# Design review: a minibinder against a putative bacterial acyl-CoA thioester hydrolase

A phenylalanine at the end of a β-strand marks this site on a putative bacterial acyl-CoA thioester hydrolase, offering a binder both an aromatic ring and backbone hydrogen bonds. All structures and binding outcomes described here are computed, and none comes from experiment.

Target sequence: MTDNIVPSPQATPAPEGGLPQDKELVLRVIPMPADVNANGDIFGGWVMAQVDLAGSVIPARHMGGRFATVAVNQFLFKQPVKVGDLLSFFATLVRVGNTSITVQVEVWAERQRPHYQCVKVTEATLTYVAIDEQGRPRPVPRPPTTAPEGNATA

Starting binder, 68 residues: SVNLNFEAKEGTLIVYFDPDEIRKIIDSTETLDEIYEKNKEYIKKVYKDDPKALKDALMIYEYFKENQ

Modelled complex:
């Protein structure tokens, strides 16, 4: 994957229900009451912590050892997160560099009241670096090649 | 773990690194500590004229640095 261009998005945007159909679900959580402000909105710090956990899934799979979050390239709060939301976190591999992986995370909320709603509440881009036992950047392991199909230039 | 006590209101954008600048920093450094120090210097330069954005960006930077 590293030497190859990251595959294009696999499919069209998610149609029914609103959840992405072409992205990997990496985390699902329900906010707890202790994480809310006086208006019943969940603190942004809590959301950011969950995004960090979700963003680590792809690096954990690919790097084969220790890694560290070195940057949040973008973090956008699109809508408040509310008590009662079911949050789904989707991750997309954006780039695999020599020692780094960049991931995009989208967070969607499903709300049941007064009617079912599915809305994107957050999106972020994070960069992780593979490190050795001394904390030095190390190469991302290469997968066994030959991955001919599935890699479309877009 | 840090639970940052700020409101995630619609339209709030917290951005502290250009992707190309991250790649340059990573490619030019030998240690994770040096990466973090260069990130901090970059954040201070980018947000020098916006004290609120600077405070927010540094708070997020410290969160990720400490949760390694």
């Amino acid at each position: 994957m590293t030497d190859n261009i990251v595959p294009s998005p696999q499919a069209t945007p998610a149609p029914e229900g609103g959840l992405p159909q072409d992205k990997e679900l990496v985390l699902r959580v329900i906010p707890m009451p202790a994480d809310v402000n006086a208006n019943g909105d969940i603190f942004g710090g809590w959301v950011m912590a969950q995004v960090d956990l979700a963003g680590s899934v792809i690096p954990a799979r690919h790097m084969g050892g220790r890694f560290a979050t070195v940057a949040v390239n973008q973090f956008l709060f699109k809508q408040p997160v509310k008590v009662g939301d079911l949050l789904s976190f989707f991750a997309t591999l954006v780039r695999v560099g020599n020692t780094s992986i960049t991931v995009q995370v989208e967070v969607w909320a499903e709300r049941q009241r007064p009617h079912y709603q599915c809305v994107k509440v957050t999106e972020a881009t994070l960069t992780y670096v593979a490190i050795d036992e001394q904390g030095r950047p190390r190469p991302v392991p290469r997968p066994p090649t030959t991955a001919p199909e599935g890699n479309a230039t877009a | 773990s840090v639970n940052l006590n700020f409101e995630a209101k619609e339209g709030t954008l917290i951005v502290y690194f250009d992707p190309d600048e991250i790649r340059k920093i990573i490619d030019s450094t030998e240690t994770l500590d040096e990466i973090y120090e260069k990130n901090k210097e970059y954040i201070k330069k980018v947000y020098k004229d916006d004290p609120k954005a600077l405070k927010d960006a540094l708070m997020i930077y410290e969160y990720f640095k400490e949760n390694q």

At the start, binder F6, A8 and I14 gather around that phenylalanine, target F77, and the binder's strand pairs with the backbone of target F75 and F77. The binder's first two helices cover target V70 and A71, while its third reaches target M48, A49 and V72. Every edit is made in the binder, on the best design so far, and is judged against that design.

1. I26M makes predicted binding weaker. The original isoleucine, in the first helix, rests against target V70 and V129. A branched side chain may suit these valines better than a long, flexible one, but the variant cannot be placed reliably on the target, so its new contacts are unknown.

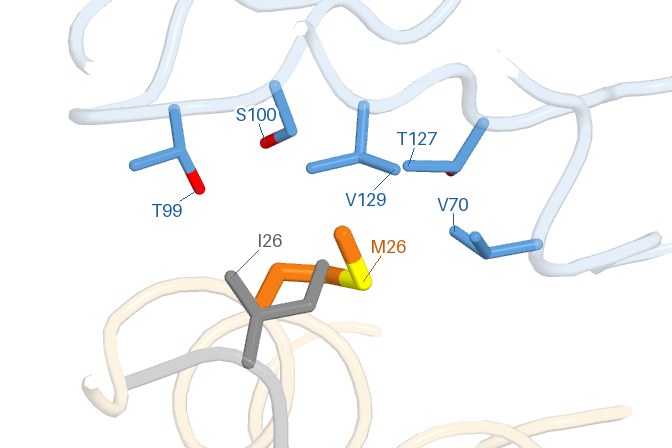
I26M near target V70 and V129, with the old side chain in gray, the new one in orange and target residues in blue. The close-ups each come from a single predicted structure, whose polar contacts are dashed; some don't hold up in repeat predictions, and the text doesn't count them.

2. For Q68L, at the binder's C-terminus, the predicted effect is negative. The glutamine touches target A68 and T69 and hydrogen-bonds to the T69 backbone, which a leucine side chain cannot do. That explanation is tentative, since this variant also lacks a dependable bound model. The start remains the best design so far.

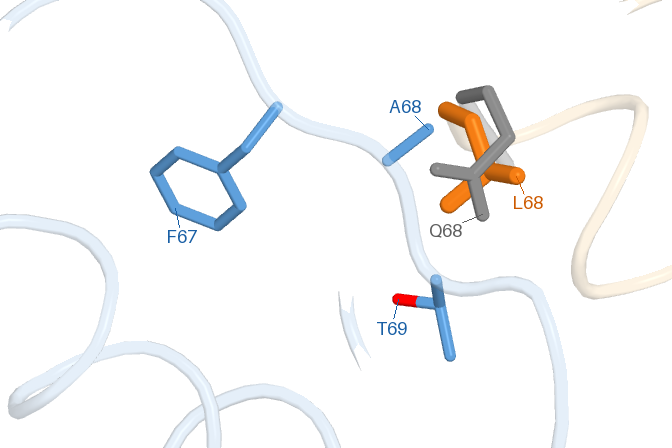
Q68L beside target F67, A68 and T69.

3. With Y16D and F17L together in the strand, predicted affinity increases greatly. F17 leans on target A71, whereas L17 lies against target N73 and forms a backbone hydrogen bond with it. Position 16 only skims the target before and after. Binder L13, V15 and I60 gain contacts with target Q74, F75 and V72, respectively. Smaller side chains may let the strands pair over a longer stretch, although neither edit can be credited alone. Both are carried forward.

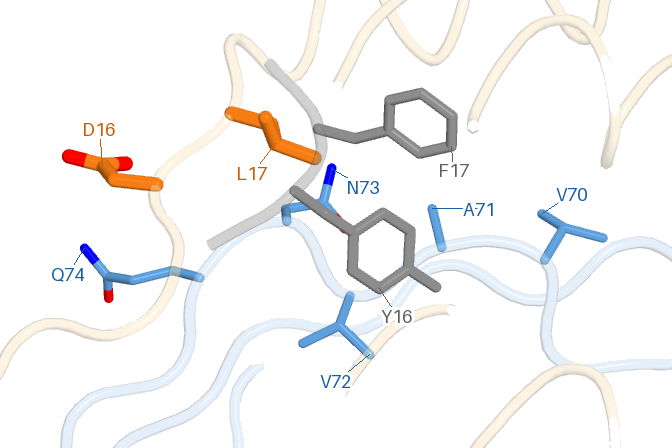
Y16D and F17L along target residues V70 to Q74.

4. Combining D16T and I22Q makes the modelled interaction much weaker. T16, like the aspartate, makes little contact, and Q22 in the first helix still meets target A71, now with a polar side chain beside a methyl group. The visible losses lie elsewhere: binder T12 and I14 give up backbone bonds to target F77 and F75, and I14 loses its packing against F77. Poorer strand pairing probably matters, but either edit could cause it.

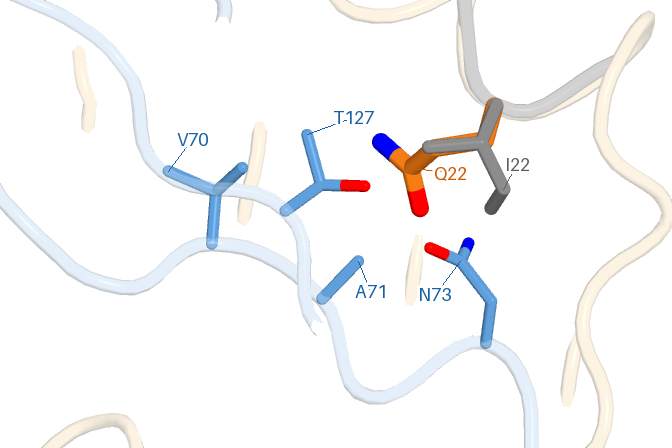
I22Q with target V70, A71, N73 and T127.

5. R23E, in the first helix, is computed to be favorable. The arginine holds a positive charge close to target R95. Glutamate keeps contact with R95 and adds a hydrogen bond to target S100, while binder D20 gains a salt bridge to R95. Binder F6 and E7 also pick up hydrogen bonds to target G44 and N37. Relief of charge repulsion is the likely reason, and E23 joins the best design so far.

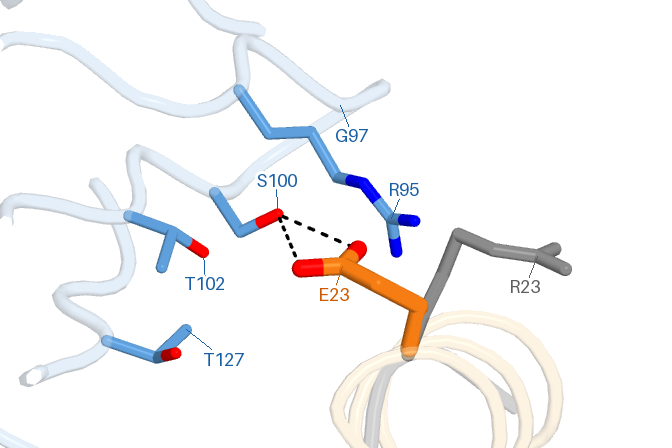
R23E among target R95, S100 and T102.

6. Predicted binding is far weaker with V15S and I22L. Binder V15 makes a backbone bond to target F75, but serine merely brushes target V72 and N73, and binder L17 loses its hold on N73. At position 22, leucine retains target A71 but not T127. Serine's lower preference for β-structure could loosen the pairing, though the helix edit may contribute too.

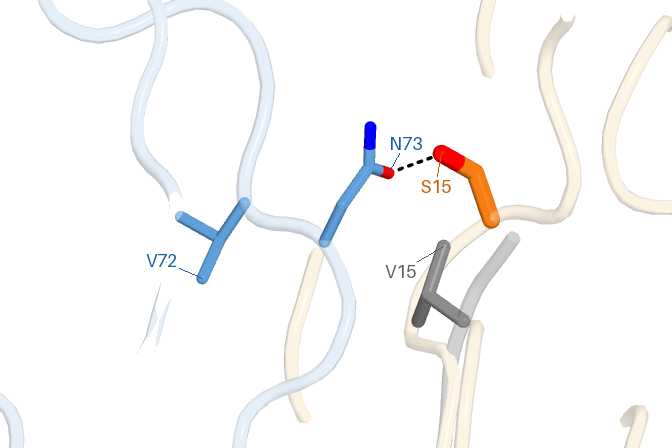
V15S near target V72 and N73, with the old binder superimposed on the new pose.

7. Predicted affinity decreases when V15A is paired with D56N. Alanine preserves the backbone bond to target F75 and touches target V72 and Q74, and binder D16 gains a backbone bond to target N73. Position 56, in the third helix, has no persistent target contact in either form. These contacts do not explain the decline.

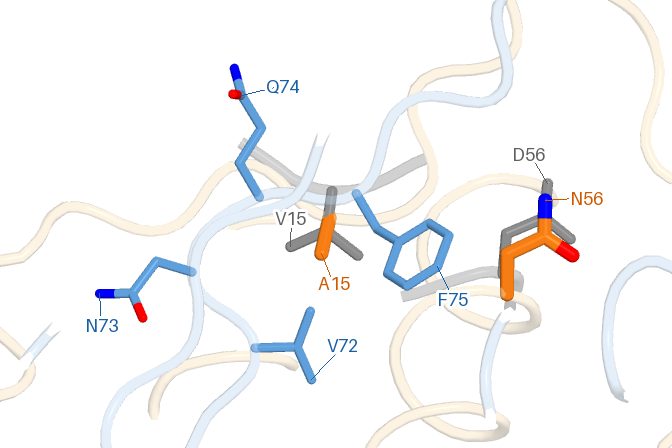
V15A and D56N, shown with target V72 to F75.

8. L13K with V15A leaves predicted binding about the same. In the strand, L13 lies against target Q74 and L76, which lysine only grazes, while A15 behaves as in step 7. The edits may each be nearly neutral, or they may offset one another. The design from step 5 stays in place.

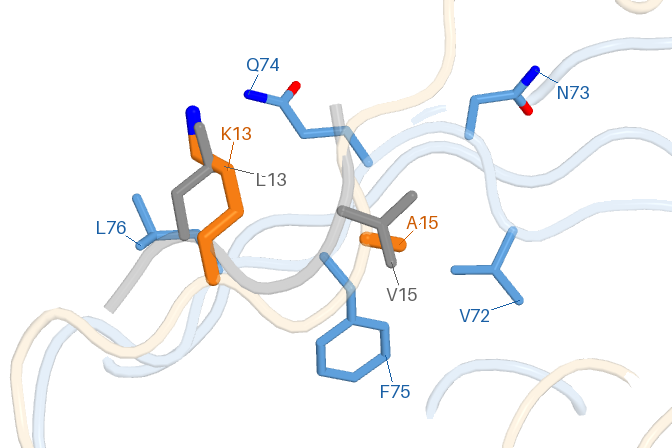
L13K and V15A opposite target V72 to L76.

9. The modelled interaction gets stronger with L13K and F64L. K13 again makes little contact. In the third helix, F64 touches target M48, D52, T69, V72 and L126, whereas the smaller leucine settles on T69, A71 and V72. Binder Y61 now meets target A71 and hydrogen-bonds to the V72 backbone, and binder I14 adds packing against target F75. Removing the ring may let the helix sit differently, but F64L is never tested alone. Both edits are kept.

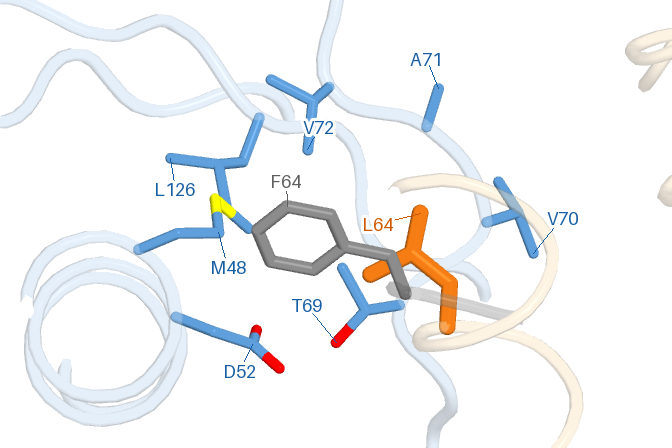
F64L with target M48, D52, T69, A71, V72 and L126.

10. D16M is computed to be unfavorable. In the best design so far, this strand aspartate hydrogen-bonds to target Q74. Methionine loses the bond and scarcely reaches target N73 and Q74, suggesting that a hydrophobic side chain finds little to replace it with beside these two amides.

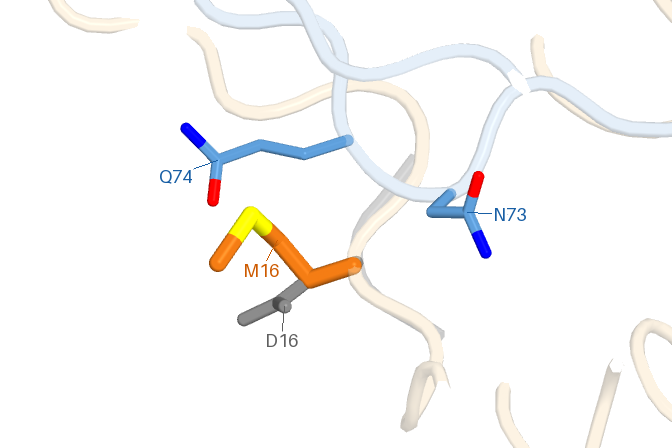
D16M next to target N73 and Q74.

11. The predicted effect of E30D is neutral. This residue sits in the loop between the first two helices, at the fringe of target R136 and P137 in both forms. Shortening it preserves the charge and disturbs no close contact, which probably accounts for the result. E30 is retained.

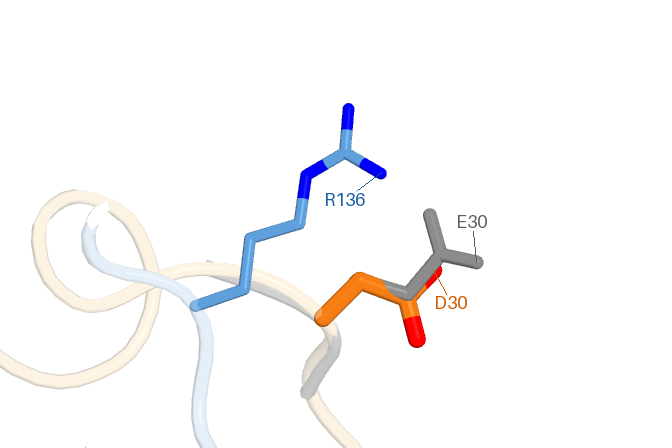
E30D near target R136.

12. Q68S brings no appreciable change in predicted affinity. Glutamine and serine alike make only glancing contact with target A68. Unlike in step 2, the terminal glutamine has no hydrogen bond to target T69 to lose, so its value may depend on the rest of the design. The edit is not adopted.

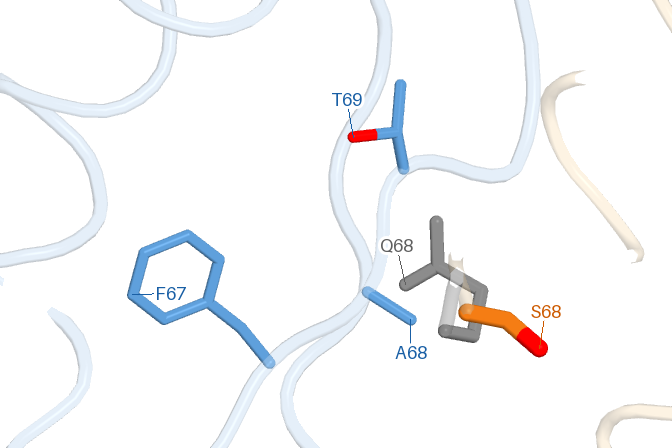
Q68S alongside target F67, A68 and T69.

13. Together, I14T and I26L weaken predicted binding. Threonine keeps the strand's backbone bond to target F75 but loses isoleucine's packing against the target's F75 and F77. Leucine at 26 holds target V129 and lets go of V70, and binder Y61 loses its contact with target A71 and its bond to V72. Each edit thins a hydrophobic contact, so either could carry the cost.

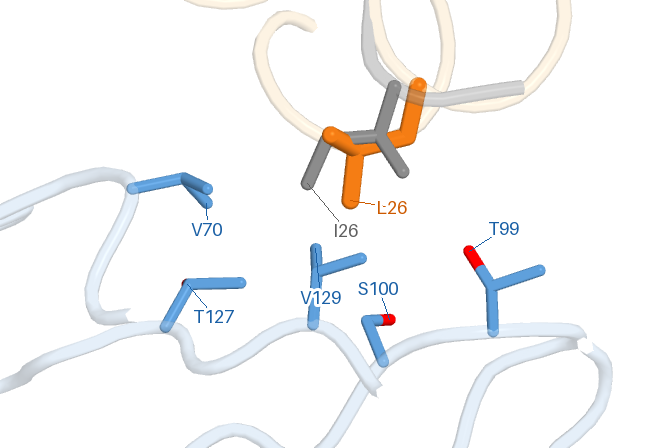
I26L with target V70, T127 and V129.

14. T12L plus E30Y has a negative predicted effect. Strand position 12 keeps its backbone bond to target F77, and tyrosine at 30 stays as peripheral to target R136 and P137 as glutamate. Elsewhere, binder Y63 leaves target A49 while binder I60 gains target M48. No clear cause emerges from this exchange.

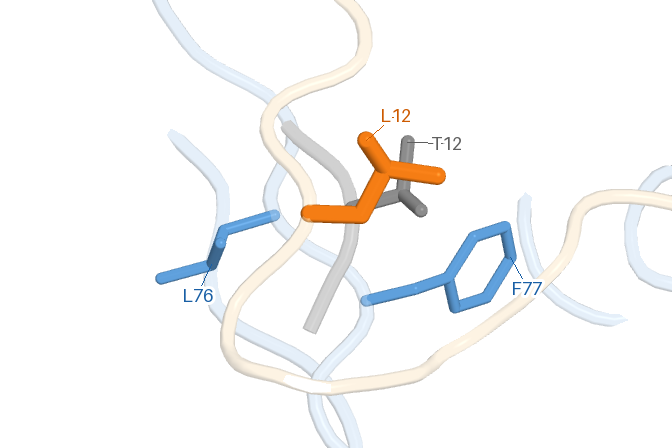
T12L beside target L76 and F77.

15. Predicted affinity decreases sharply with I22A and Q68N. Alanine touches target T127 in place of isoleucine's partner, A71, while the terminal residue remains marginal. Binder I14, E23 and Y61 lose packing with target F75, R95 and A71, respectively, although K13 and D16 gain contacts. Lost bulk over A71 seems the likelier cause, but this step does not separate the edits.

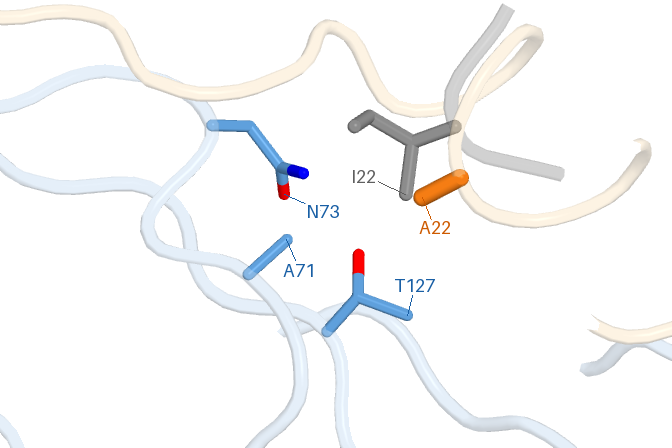
I22A near target A71, N73 and T127.

16. With E30Q, the modelled interaction is essentially unchanged. Glutamate skims target R136 and P137, and glutamine only P137, so the charge here appears to matter little. Binder Y61 loses its bond to the target V72 backbone without an evident penalty. The step 9 design is still the best design so far.

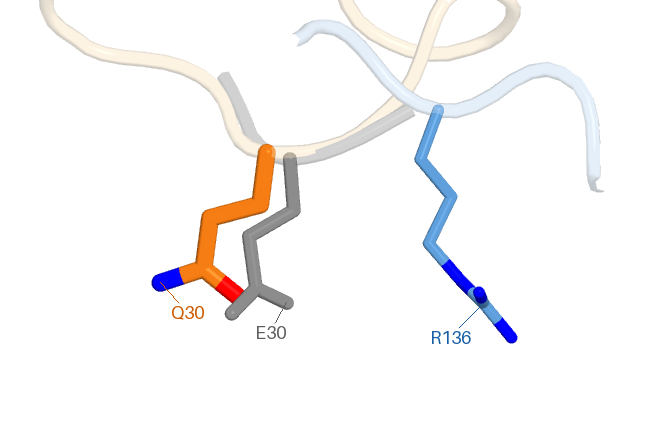
E30Q shown with target R136.

17. The pair I26M and E30L is computed to be strongly unfavorable. Methionine keeps target V70 and V129 and also reaches S100, while L30 remains at the edge of the site. Binder I14 loses packing with target F75, and binder Y61 loses target A71 and its bond to V72. The longer methionine may shift the binder, consistent with step 1, though a hydrophobic residue in the loop could add to the cost.

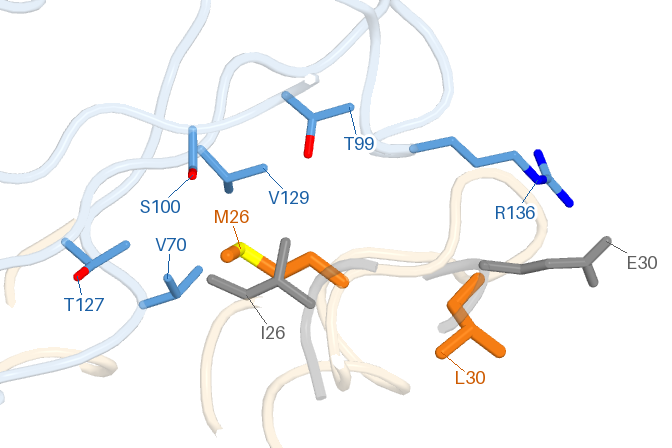
I26M and E30L with target V70, S100, V129 and R136.

18. After V15P and L17F, the modelled interaction gets much weaker. Position 15 loses its backbone bond to target F75, and position 17 loses its backbone bond to target N73 while still touching that residue. Proline has no amide hydrogen to donate and fits poorly within paired strands. F17 also lacks the N73 bond in the starting design, so both edits are plausible causes.

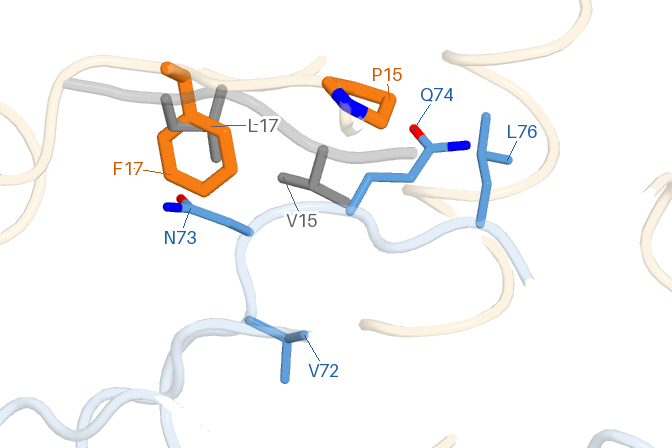
V15P and L17F near target V72, N73, Q74 and L76, with the old binder overlaid on the new pose.

The best design overall is the one from step 9, carrying L13K, Y16D, F17L, R23E and F64L. Its predicted binding is much stronger than that of the start, and its interface is modelled with confidence.

Final binder: SVNLNFEAKEGTKIVDLDPDEIEKIIDSTETLDEIYEKNKEYIKKVYKDDPKALKDALMIYEYLKENQ

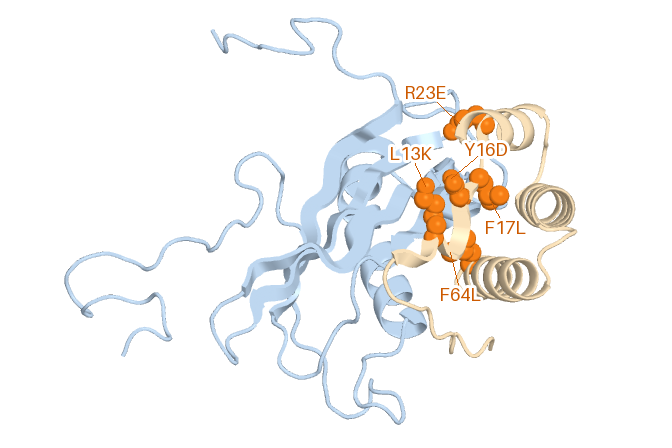
The whole final complex, with the target in pale blue, the binder in pale orange and side chains that differ from the start as orange spheres.

The predictions favor a binder strand that pairs along target N73 to F77, through the backbone of binder G11, T12, I14, V15 and L17. The preferred strand has hydrophobic I14 joining F6 against the target's two phenylalanines, valine at 15 (alanine can preserve the pairing), a hydrogen-bonding aspartate at 16 and leucine at 17. In the helices, the predictions favor isoleucine at 22 over target A71, isoleucine at 26 against target V70 and V129, and acidic residues at 20 and 23 beside target R95. Leucine at 64, introduced together with K13, shares the surface of target A71 and V72 with binder Y61.

The predictions argue against a positive charge facing target R95 and against methionine at binder positions 16 or 26. On the less direct evidence of paired edits, they also disfavor serine or proline at 15, threonine at 14 and replacement of I22. Binder positions 30 and 68 accept some polar substitutions with no predicted gain, while every variant with a hydrophobic or aromatic residue at either one is predicted to bind more weakly.